Antibody variants against an Actinomycetes thioesterase

The target is a thioesterase from Actinomycetes, possibly a single domain of it: MLEPFRVTIDIRTDDLDLNGHVRGPAYLAYADHARWECVWAAGVDPLALKAGNLGPVNLETTIRFRRELRARARIDVLTRFVWEPGKVSRVDQEFVAPDGAVVAEVESVSGLLDLESRRLVPEPGRYWRKYASRPEVLGLP

The starting antibody Fv, with its heavy and light chains each numbered sequentially: VH: QVQLVQSGAEVKKPGASVKVSCKAFGYTFTSYNIHWVRQAPGQGLEWVGWIYPIFGRTRYAQKFQGRVTMTRDTSISTAYMELSRLRSDDTAVYYCARREWFKGGGLGSWGQGTMVTVSS VL: DIQMTQSPSSVSASVGDRVTIACQASQYIDRALNWYQQRPGKAPQLLIYAASNLQSGVPSRFSGSGSGTDFTLTINSLQPEDFATYYCQQNYDYPWTFGGGTKLEIK

Computed backbone of the complex, before any changes:
């Protein structure tokens, strides 16, 4: 099992609801930020993917909320890419409070679109590996 | 691959303290909670608490609050659990375990256990 | 604290049998339920997490089901190495708590 990539995020006040808790949509923004930080840490330039006629696409996202998260908190978002046979991959993410409690979980199903043919490529991990200077960060050999 | 190795058995008198170590191998120590779970002879499992090594923050079961202290040394990838004011009913095997990441984080990797015997 | 009640406390079965172990939470825990196997003299090993997901390396004859308060571990086609004690455990709320265990004896 691959180790997840950690990103620490400071919670912003404009992400709060009337009760001072982080709004649901903000979790999606944090998840997206952490995923792209992981991609950048792996040495992938998103513009290089586009230049290669490849476009990452999100197909499904599920959030499960476990605990409230308040303003002025820091949160760790832990990200793992899961590469399985076929045209889709999974991105699993955990949101962890400073004391180690899991606050939320995000599951995303994604694919890699061939921008010319408009079809998902088979085995997207092979394509991602070609663009990553540190493929081990994405869980690629 | 992932391995947790605990310190050896201890015999203590009531009122003393014990400190058990748990050295981690094969993964990034700071990224996973380390839990402590005990098992009295012939009994079931009881959760003591956890430490989140990156920040050194802890959460203890209320039953142990005030008697247990969990620490770590990130330079040697080692977690510690210290239990003070020992009583005979603290006699148990003490396990460290690493939570798995994702979907509730079950305890997927366990140390071999450390027997702590408290007797007069 | 959330109490976890396992039944039966022990069961005898033959190799090849199907065995079902029940676990009930004293309050709603969604799917935050894990199953462990403990062989005599050994540390527990995680079998099932989040009610129904097999841990890596666990044989497919093990399966878990349930949500809310009622959960089941099933062993299809019991093998000699399955002789052990089984624990359920909730990680929905603190403190984390374990069931009392079910000892599986093979006749």
């Amino acid at each position: 099992m691959l180790e997840p990539f950690r990103v620490t995020i400071d919670i912003r006040t404009d992400d709060l609801d009337l009760n001072g808790h982080v709004r649901g949509p903000a979790y999606l923004a944090y998840a997206d930020h952490a995923r792209w930080e992981c991609v950048w840490a792996a040495g992938v330039d998103p513009l290089a993917l586009k230049a290669g006629n490849l476009g990452p696409v999100n197909l499904e996202t599920t959030i499960r909320f476990r605990r409230e998260l308040r303003a002025r908190a820091r949160i760790d978002v832990l990200t793992r890419f899961v590469w399985e046979p076929g045209k889709v991959s999974r991105v699993d993410q955990e949101f962890v409070a400073p004391d180690g409690a899991v606050v939320a979980e995000v599951e995303s199903v994604s694919g890699l679109l061939d921008l010319e043919s408009r079809r998902l490529v088979p085995e997207p991990g092979r394509y991602w590996r070609k663009y990553a200077s540190r493929p081990e960060v994405l869980g690629l050999p | 691959q992932v391995q947790l190795v605990q310190s050896g058995a201890e015999v203590k008198k009531p009122g003393a303290s014990v400190k058990v170590s748990c050295k981690a191998f094969g993964y990034t120590f700071t990224s996973y909670n380390i839990h402590w779970v005990r098992q009295a002879p012939g009994q079931g499992l009881e959760w003591v608490g956890w430490i989140y090594p990156i920040f050194g923050r802890t959460r203890y079961a209320q039953k142990f609050q005030g008697r247990v202290t969990m620490t770590r040394d990130t330079s040697i990838s080692t977690a510690y659990m210290e239990l003070s004011r020992l009583r005979s009913d603290d006699t148990a095997v003490y396990y460290c375990a690493r939570r798995e990441w994702f979907k509730g984080g079950g305890l997927g990797s366990w140390g071999q256990g450390t027997m702590v015997t408290v007797s007069s | 604290d959330i109490q976890m009640t396992q039944s039966p406390s022990s069961v005898s079965a033959s190799v090849g049998d199907r065995v079902t172990i029940a676990c009930q939470a004293s309050q709603y825990i969604d799917r935050a339920l894990n199953w462990y196997q403990q062989r005599p003299g050994k540390a527990p090993q995680l079998l099932i997490y989040a009610a129904s997901n097999l841990q890596s390396g666990v044989p497919s004859r093990f399966s878990g089901s349930g949500s809310g308060t009622d959960f089941t571990l099933t062993i299809n086609s019991l093998q000699p190495e399955d002789f052990a004690t089984y624990y359920c455990q909730q990680n929905y709320d603190y403190p984390w708590t374990f069931g009392g265990g079910t000892k599986l004896e093979i006749k």

Nothing here has been measured: both the structures and the effects on binding are computed predictions.

Round 1 tries heavy Asn33→Glu. In terms of predicted binding, this is a large step backward from the parent sequence, meaning the best design so far. Heavy Asn33 rests against target Gly100 and hydrogen-bonds to its backbone, whereas the variant has no reliable bound structure. Glutamate is longer, charged and unable to donate a side-chain hydrogen bond, so it probably suits this close approach poorly.

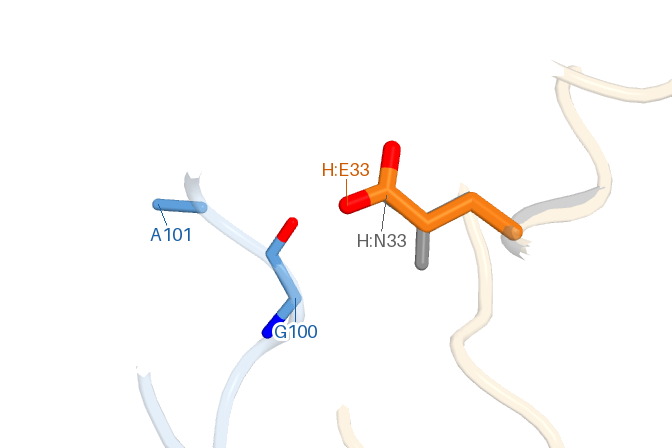
Heavy Asn33→Glu overlaid on the parent pose, with the old side chain in gray, the new one in orange and target Gly100 and Ala101 in blue. In every panel, a dashed line is a polar contact in that particular model; the description keeps to bonds found in a majority of the models.

Round 2 combines heavy Gly26→Arg/Tyr52→His/Gly104→Tyr. The variant is predicted to associate far less readily than the parent sequence and cannot be placed with confidence. Heavy Tyr52 normally hydrogen-bonds to target Asp76 and covers target Val96 and Pro98 through Gly100, while the backbone of heavy Gly104 bonds to target Glu105. Heavy Gly26 only grazes the target. A shorter ring at 52 or crowding at 104 could be responsible, but the effects cannot be separated.

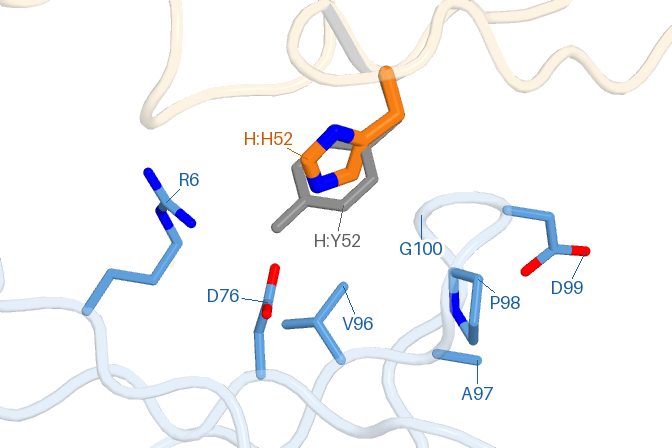
Heavy Tyr52→His overlaid on the parent pose, near target Asp76, Val96 and Pro98.

Round 3 brings heavy Trp101→His/heavy Phe102→Leu/light Tyr94→Asn. What this does, basically, is cut predicted binding sharply. In the parent sequence, the two heavy-chain rings cover the target's strands around Asp92, Gln93 and Glu94, and light Tyr94 lies against target Arg67 and Ala101. No dependable complex emerges, perhaps because shrinking all three removes too much packing.

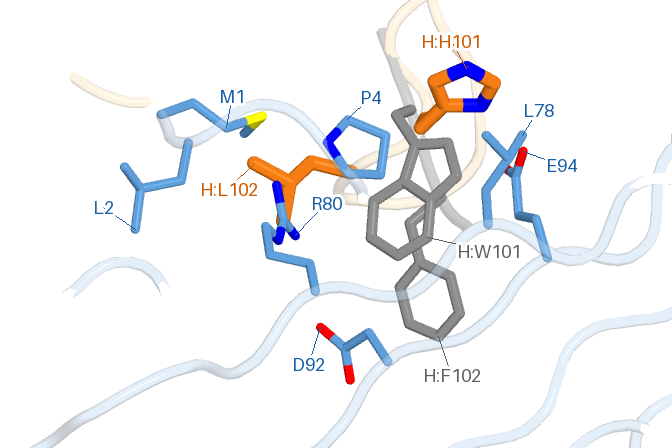
Heavy Trp101→His/Phe102→Leu overlaid on the parent pose, near target Leu78, Arg80 and Glu94.

Round 4 takes heavy Phe102→Leu alone. Its predicted affinity is severely compromised. The phenylalanine spans target Asp92 and Gln93 on one strand and Glu105 through Glu107 on another. The variant's placement is uncertain, but with these neighbors, the smaller leucine seems unable to stand in for the flat ring.

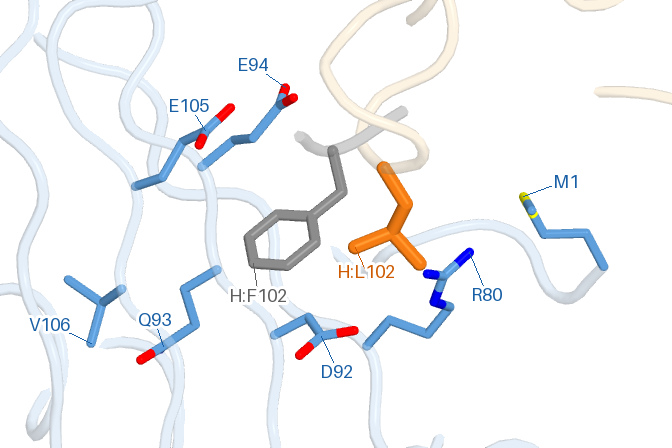
Heavy Phe102→Leu overlaid on the parent pose, near target Asp92, Gln93 and Glu105.

Round 5 tries light Tyr92→Glu. For modelled binding, it is a major setback, leaving no trustworthy pose. Light Tyr92 bonds to target Arg67 through its backbone, which glutamate could also do, so the contacts do not explain the loss.

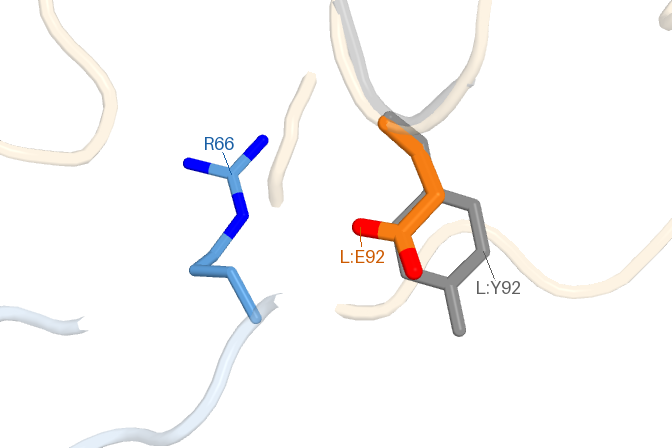
Light Tyr92→Glu overlaid on the parent pose, beside target Arg66.

Round 6 combines heavy Trp50→Tyr/heavy Glu100→Val/light Asp93→Tyr. This variant is expected to associate about as readily as the parent sequence, which stays unchanged. Heavy Tyr50 keeps tryptophan's hydrogen bond to the backbone of target Asp99 but gives up its packing against target Gly100 and Ala101. Heavy position 100 makes no lasting contact in either form. The salt bridges from light Asp93 to target Arg67 and from heavy Lys103 to target Glu107 disappear, suggesting that neither is essential here.

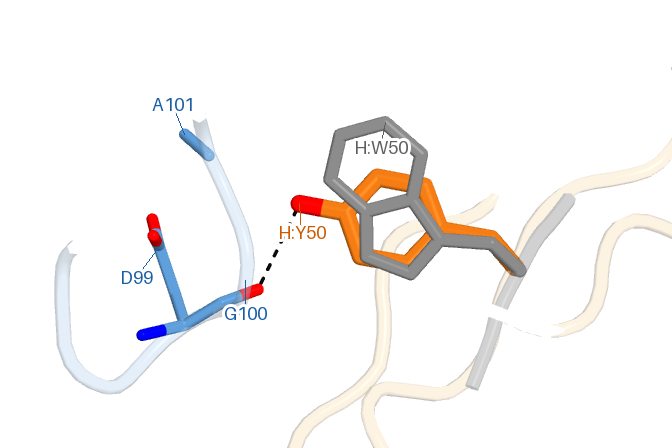
Heavy Trp50→Tyr beside target Asp99, Gly100 and Ala101.

Round 7 makes heavy Tyr27→Phe/Tyr52→Ala/Phe102→Val. What these mutations do is greatly reduce computed binding, with no convincing complex to inspect. Heavy Tyr27 hardly meets the target, so the likelier causes are the lost rings at 52, against the target's Pro98 loop, and at 102, against its strands.

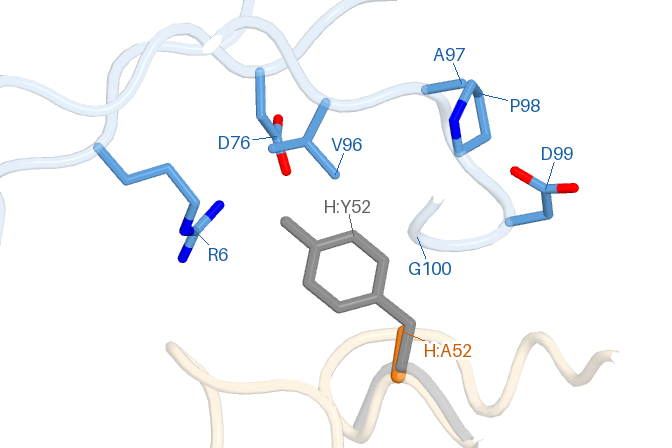
Heavy Tyr52→Ala overlaid on the parent pose, near target Asp76, Pro98 and Asp99.

Round 8 tests heavy Arg59→Lys. Predicted affinity is badly compromised. The arginine forms a salt bridge with target Asp99, and the lysine variant cannot be positioned reliably. Both residues are positive, so arginine's longer reach and forked, hydrogen-bonding tip probably matter beyond charge alone.

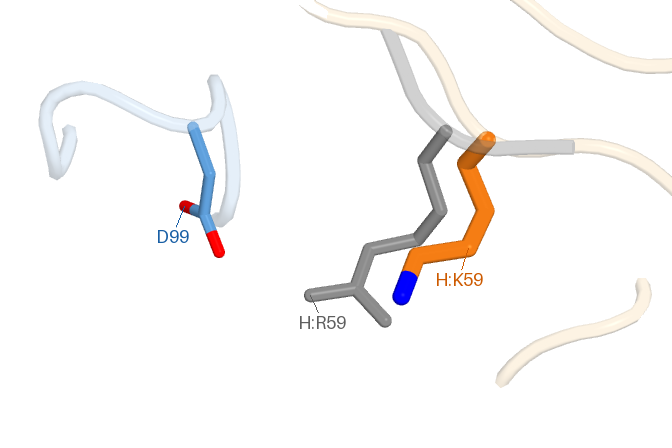
Heavy Arg59→Lys beside target Asp99.

Round 9 tries light Ala32→Tyr. In terms of predicted binding, it is a large improvement, and it becomes the parent sequence. Alanine only brushes target Arg66, whereas tyrosine lies against it and hydrogen-bonds to target Glu105. A ring tipped with a hydroxyl appears well suited to this pair of charged neighbors. Next door, light Arg31 now forms a salt bridge with target Glu107, which heavy Lys103 releases. It also presses against target Arg64, bringing like charges together.

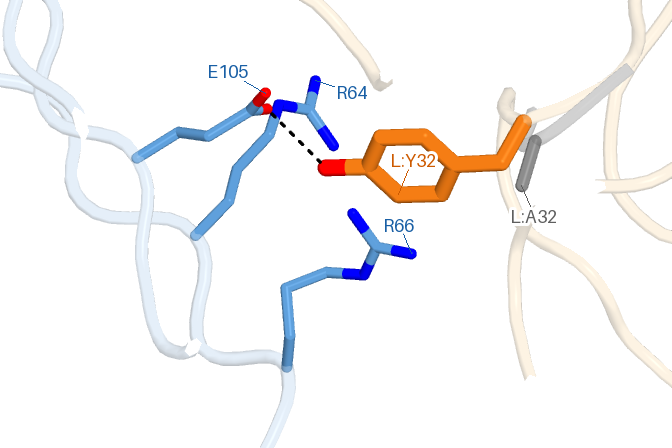
Light Ala32→Tyr among target Arg64, Arg66 and Glu105.

Round 10 combines heavy Ser31→Gly/Tyr52→Arg/Arg99→Phe. The variant is modelled as associating far less readily than the parent sequence, and its pose is unresolved. Heavy Ser31 makes little contact, but heavy Tyr52 hydrogen-bonds to target Arg6 and Asp76, and heavy Arg99 pairs with target Glu94. Removing that salt bridge and putting a positive charge near target Arg6 are both plausible costs.

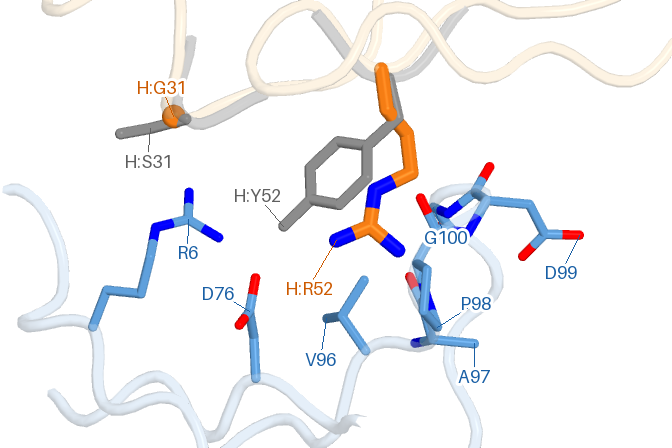
Heavy Ser31→Gly/Tyr52→Arg overlaid on the parent pose, near target Arg6, Asp76 and Pro98.

Round 11 tests heavy Phe102→Trp. Basically, this leaves predicted binding about where it was, and it is not kept. Tryptophan covers much the same surface and adds a hydrogen bond to target Asp92. Meanwhile, heavy Tyr52 loses its bond to target Arg6, and the heavy Lys103 backbone loses its bond to target Glu105, so gains and losses may cancel.

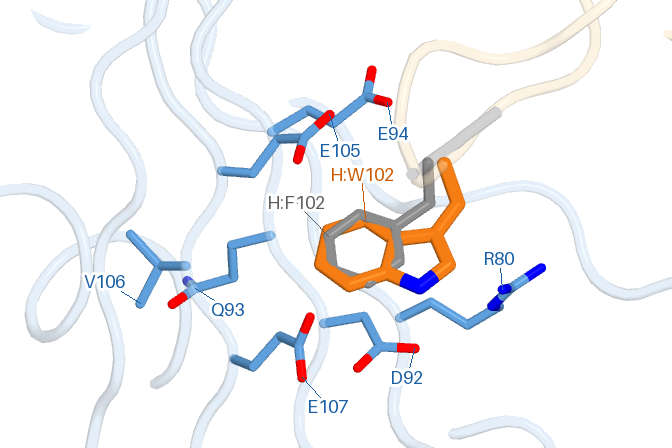
Heavy Phe102→Trp among target Asp92, Glu94, Glu105 and Glu107.

Round 12 makes heavy Thr28→Glu/Tyr52→Ala/Arg99→Tyr. Expected affinity is heavily compromised, and no clear binding mode emerges. Heavy Thr28 hydrogen-bonds to target Glu3, which a glutamate might repel. The other mutations remove the ring on the target's Pro98 loop and the charge facing target Glu94. Any of these could contribute.

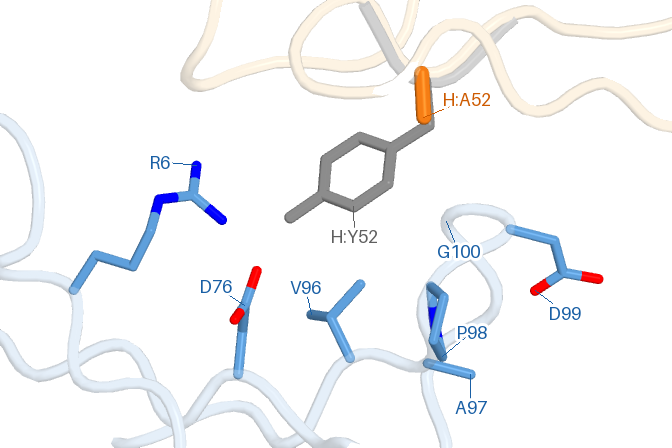
Heavy Tyr52→Ala overlaid on the parent pose, near target Arg6, Asp76 and Val96.

Round 13 tries heavy Arg99→Lys alone. For predicted binding, this is a long step backward from the parent sequence. Arginine forms the salt bridge to target Glu94, while the lysine variant gives no credible pose. As at heavy position 59, the shape of the charged group seems to count.

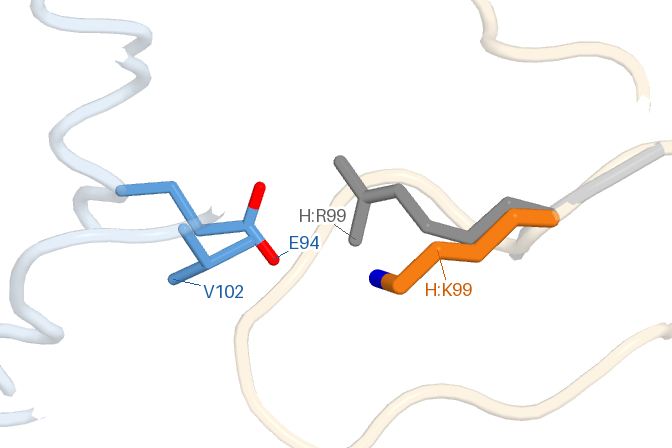
Heavy Arg99→Lys overlaid on the parent pose, beside target Glu94 and Val102.

Round 14 tests heavy Trp101→Arg. The variant is predicted to associate much less readily, with no settled placement. The tryptophan spreads over target Pro4, Leu78, Arg80 and Asp92 through Glu94, and hydrogen-bonds to Glu94. While position 101 is responsible for covering this patch, a flexible, charged side chain is probably a poor substitute.

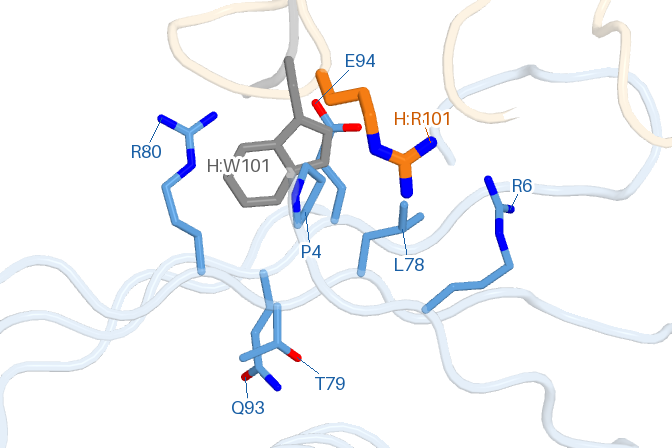
Heavy Trp101→Arg overlaid on the parent pose, near target Pro4, Leu78, Arg80 and Glu94.

Round 15 combines heavy Phe55→Tyr/heavy Phe102→Leu/light Arg31→Tyr. What this set does is boost predicted binding, and all three mutations enter the parent sequence. Heavy Tyr55 stays against target Pro98 and adds a hydrogen bond to target Asp76. Light Tyr31 gives up salt bridges to target Glu105 and Glu107, but replaces the like-charge encounter at target Arg64 with a hydrogen bond.

The heavy CDR3 loop also shifts. Heavy Leu102 leaves target Glu105 and Glu107 for target Pro4, Leu78 and Arg80, while heavy Trp101 moves toward target Val96 and Val102. This different seating may explain why the leucine that hurts in round 4 is accommodated here, although no single mutation can be credited with the gain.

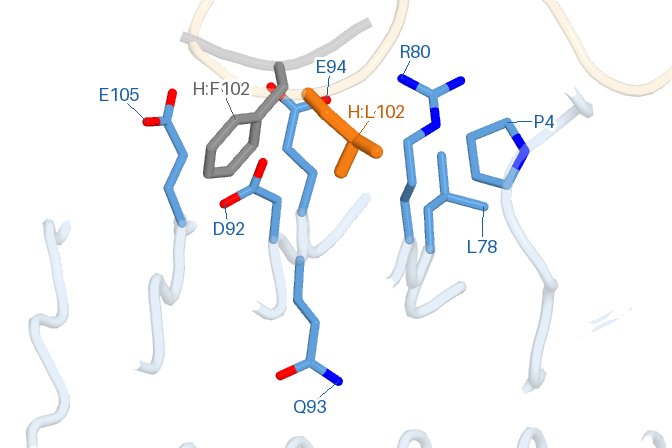
Heavy Phe102→Leu among target Pro4, Leu78, Arg80 and Asp92.

Round 16 brings heavy Arg99→Ser/heavy Trp101→Arg/light Tyr32→Phe. Computed affinity is severely compromised, and the bound arrangement is uncertain. Serine cannot keep the salt bridge to target Glu94, and phenylalanine lacks the hydroxyl for bonding to target Glu105. The tryptophan on target Leu78, Val96 and Val102 goes too, so the blame cannot be assigned to one change.

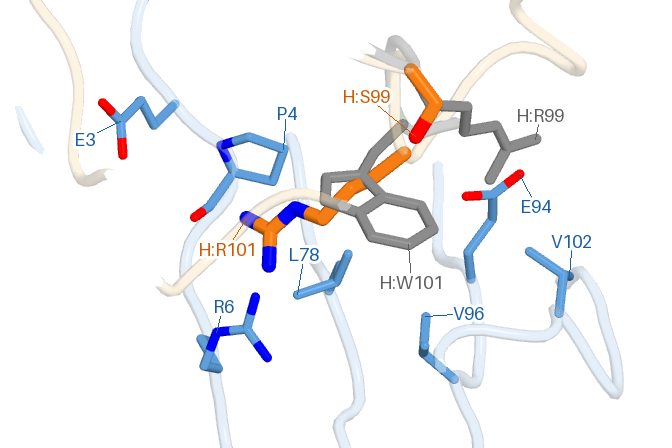
Heavy Arg99→Ser/Trp101→Arg overlaid on the parent pose, near target Leu78, Glu94 and Val96.

Round 17 makes heavy Trp101→Arg/Leu102→Phe/Lys103→Leu. In terms of predicted binding, this is neither a clear gain nor a clear loss, and the parent sequence stands. Heavy Arg101 keeps contact with target Leu78 and trades the target's valines for a salt bridge with Glu94. Heavy Leu103 loses a salt bridge to target Glu107 but removes a positive charge near target Arg90. Heavy Phe102 covers leucine's patch, including target Pro4 and Arg80, which may be why arginine is tolerated at 101 here and not in round 14.

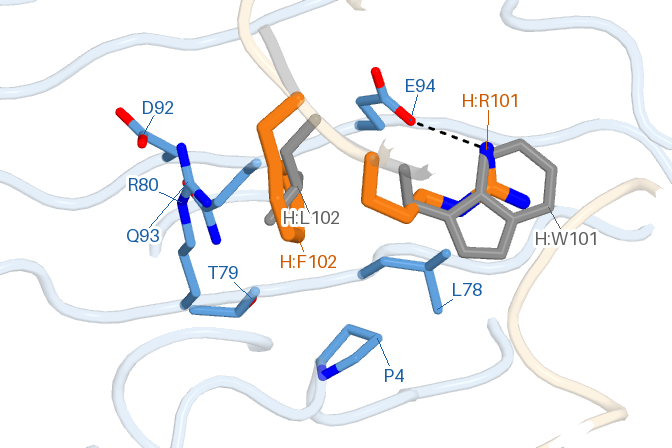
Heavy Trp101→Arg/Leu102→Phe among target Pro4, Leu78, Arg80 and Glu94.

The top-ranked design is the round 15 variant, predicted to bind far better than the start. It carries heavy Phe55→Tyr/Phe102→Leu and light Arg31→Tyr/Ala32→Tyr.

Its sequence: VH: QVQLVQSGAEVKKPGASVKVSCKAFGYTFTSYNIHWVRQAPGQGLEWVGWIYPIYGRTRYAQKFQGRVTMTRDTSISTAYMELSRLRSDDTAVYYCARREWLKGGGLGSWGQGTMVTVSS VL: DIQMTQSPSSVSASVGDRVTIACQASQYIDYYLNWYQQRPGKAPQLLIYAASNLQSGVPSRFSGSGSGTDFTLTINSLQPEDFATYYCQQNYDYPWTFGGGTKLEIK

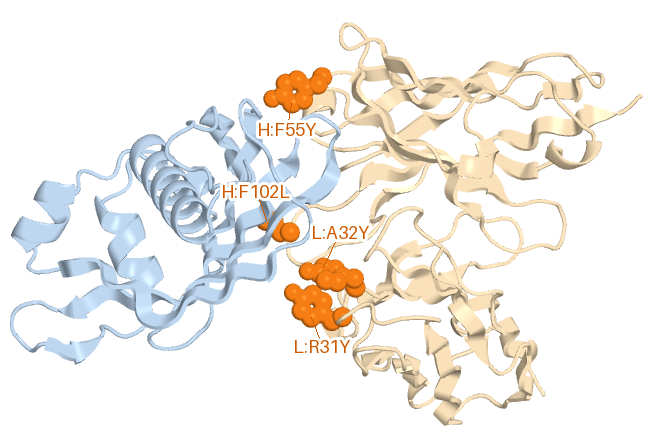
The whole final complex, with the target in pale blue, the binder in pale orange and side chains that differ from the start as orange spheres.

Against this target, the predictions favor tyrosines that can both pack and hydrogen-bond. The clearest case is light Tyr32, against target Arg66 and Glu105, the only gain traced to a single mutation. Light Tyr31 at target Arg64 and heavy Tyr55 at target Asp76 fit the pattern, though their support comes from a combined change. Heavy Tyr52 on the target's Pro98 loop also looks worth keeping: every variant replacing it fares badly, albeit always alongside other mutations.

The predictions also favor arginine at heavy 59 and 99, facing target Asp99 and Glu94 respectively, and asparagine at heavy 33 against target Gly100. Heavy 101 and 102 appear to work as a pair, with at least one supplying a bulky hydrophobic side chain to the patch around target Pro4, Leu78 and Arg80. Phenylalanine, tryptophan and leucine can each serve at 102 in suitable surroundings.

The changes to avoid, according to these predictions, are lysine in place of either anchoring arginine, glutamate at heavy 33 or light 92, and shrinking several interface rings at once. Leucine at heavy 102 and arginine at heavy 101 are each costly alone yet tolerated in particular combinations, so they are best judged together with their neighbors.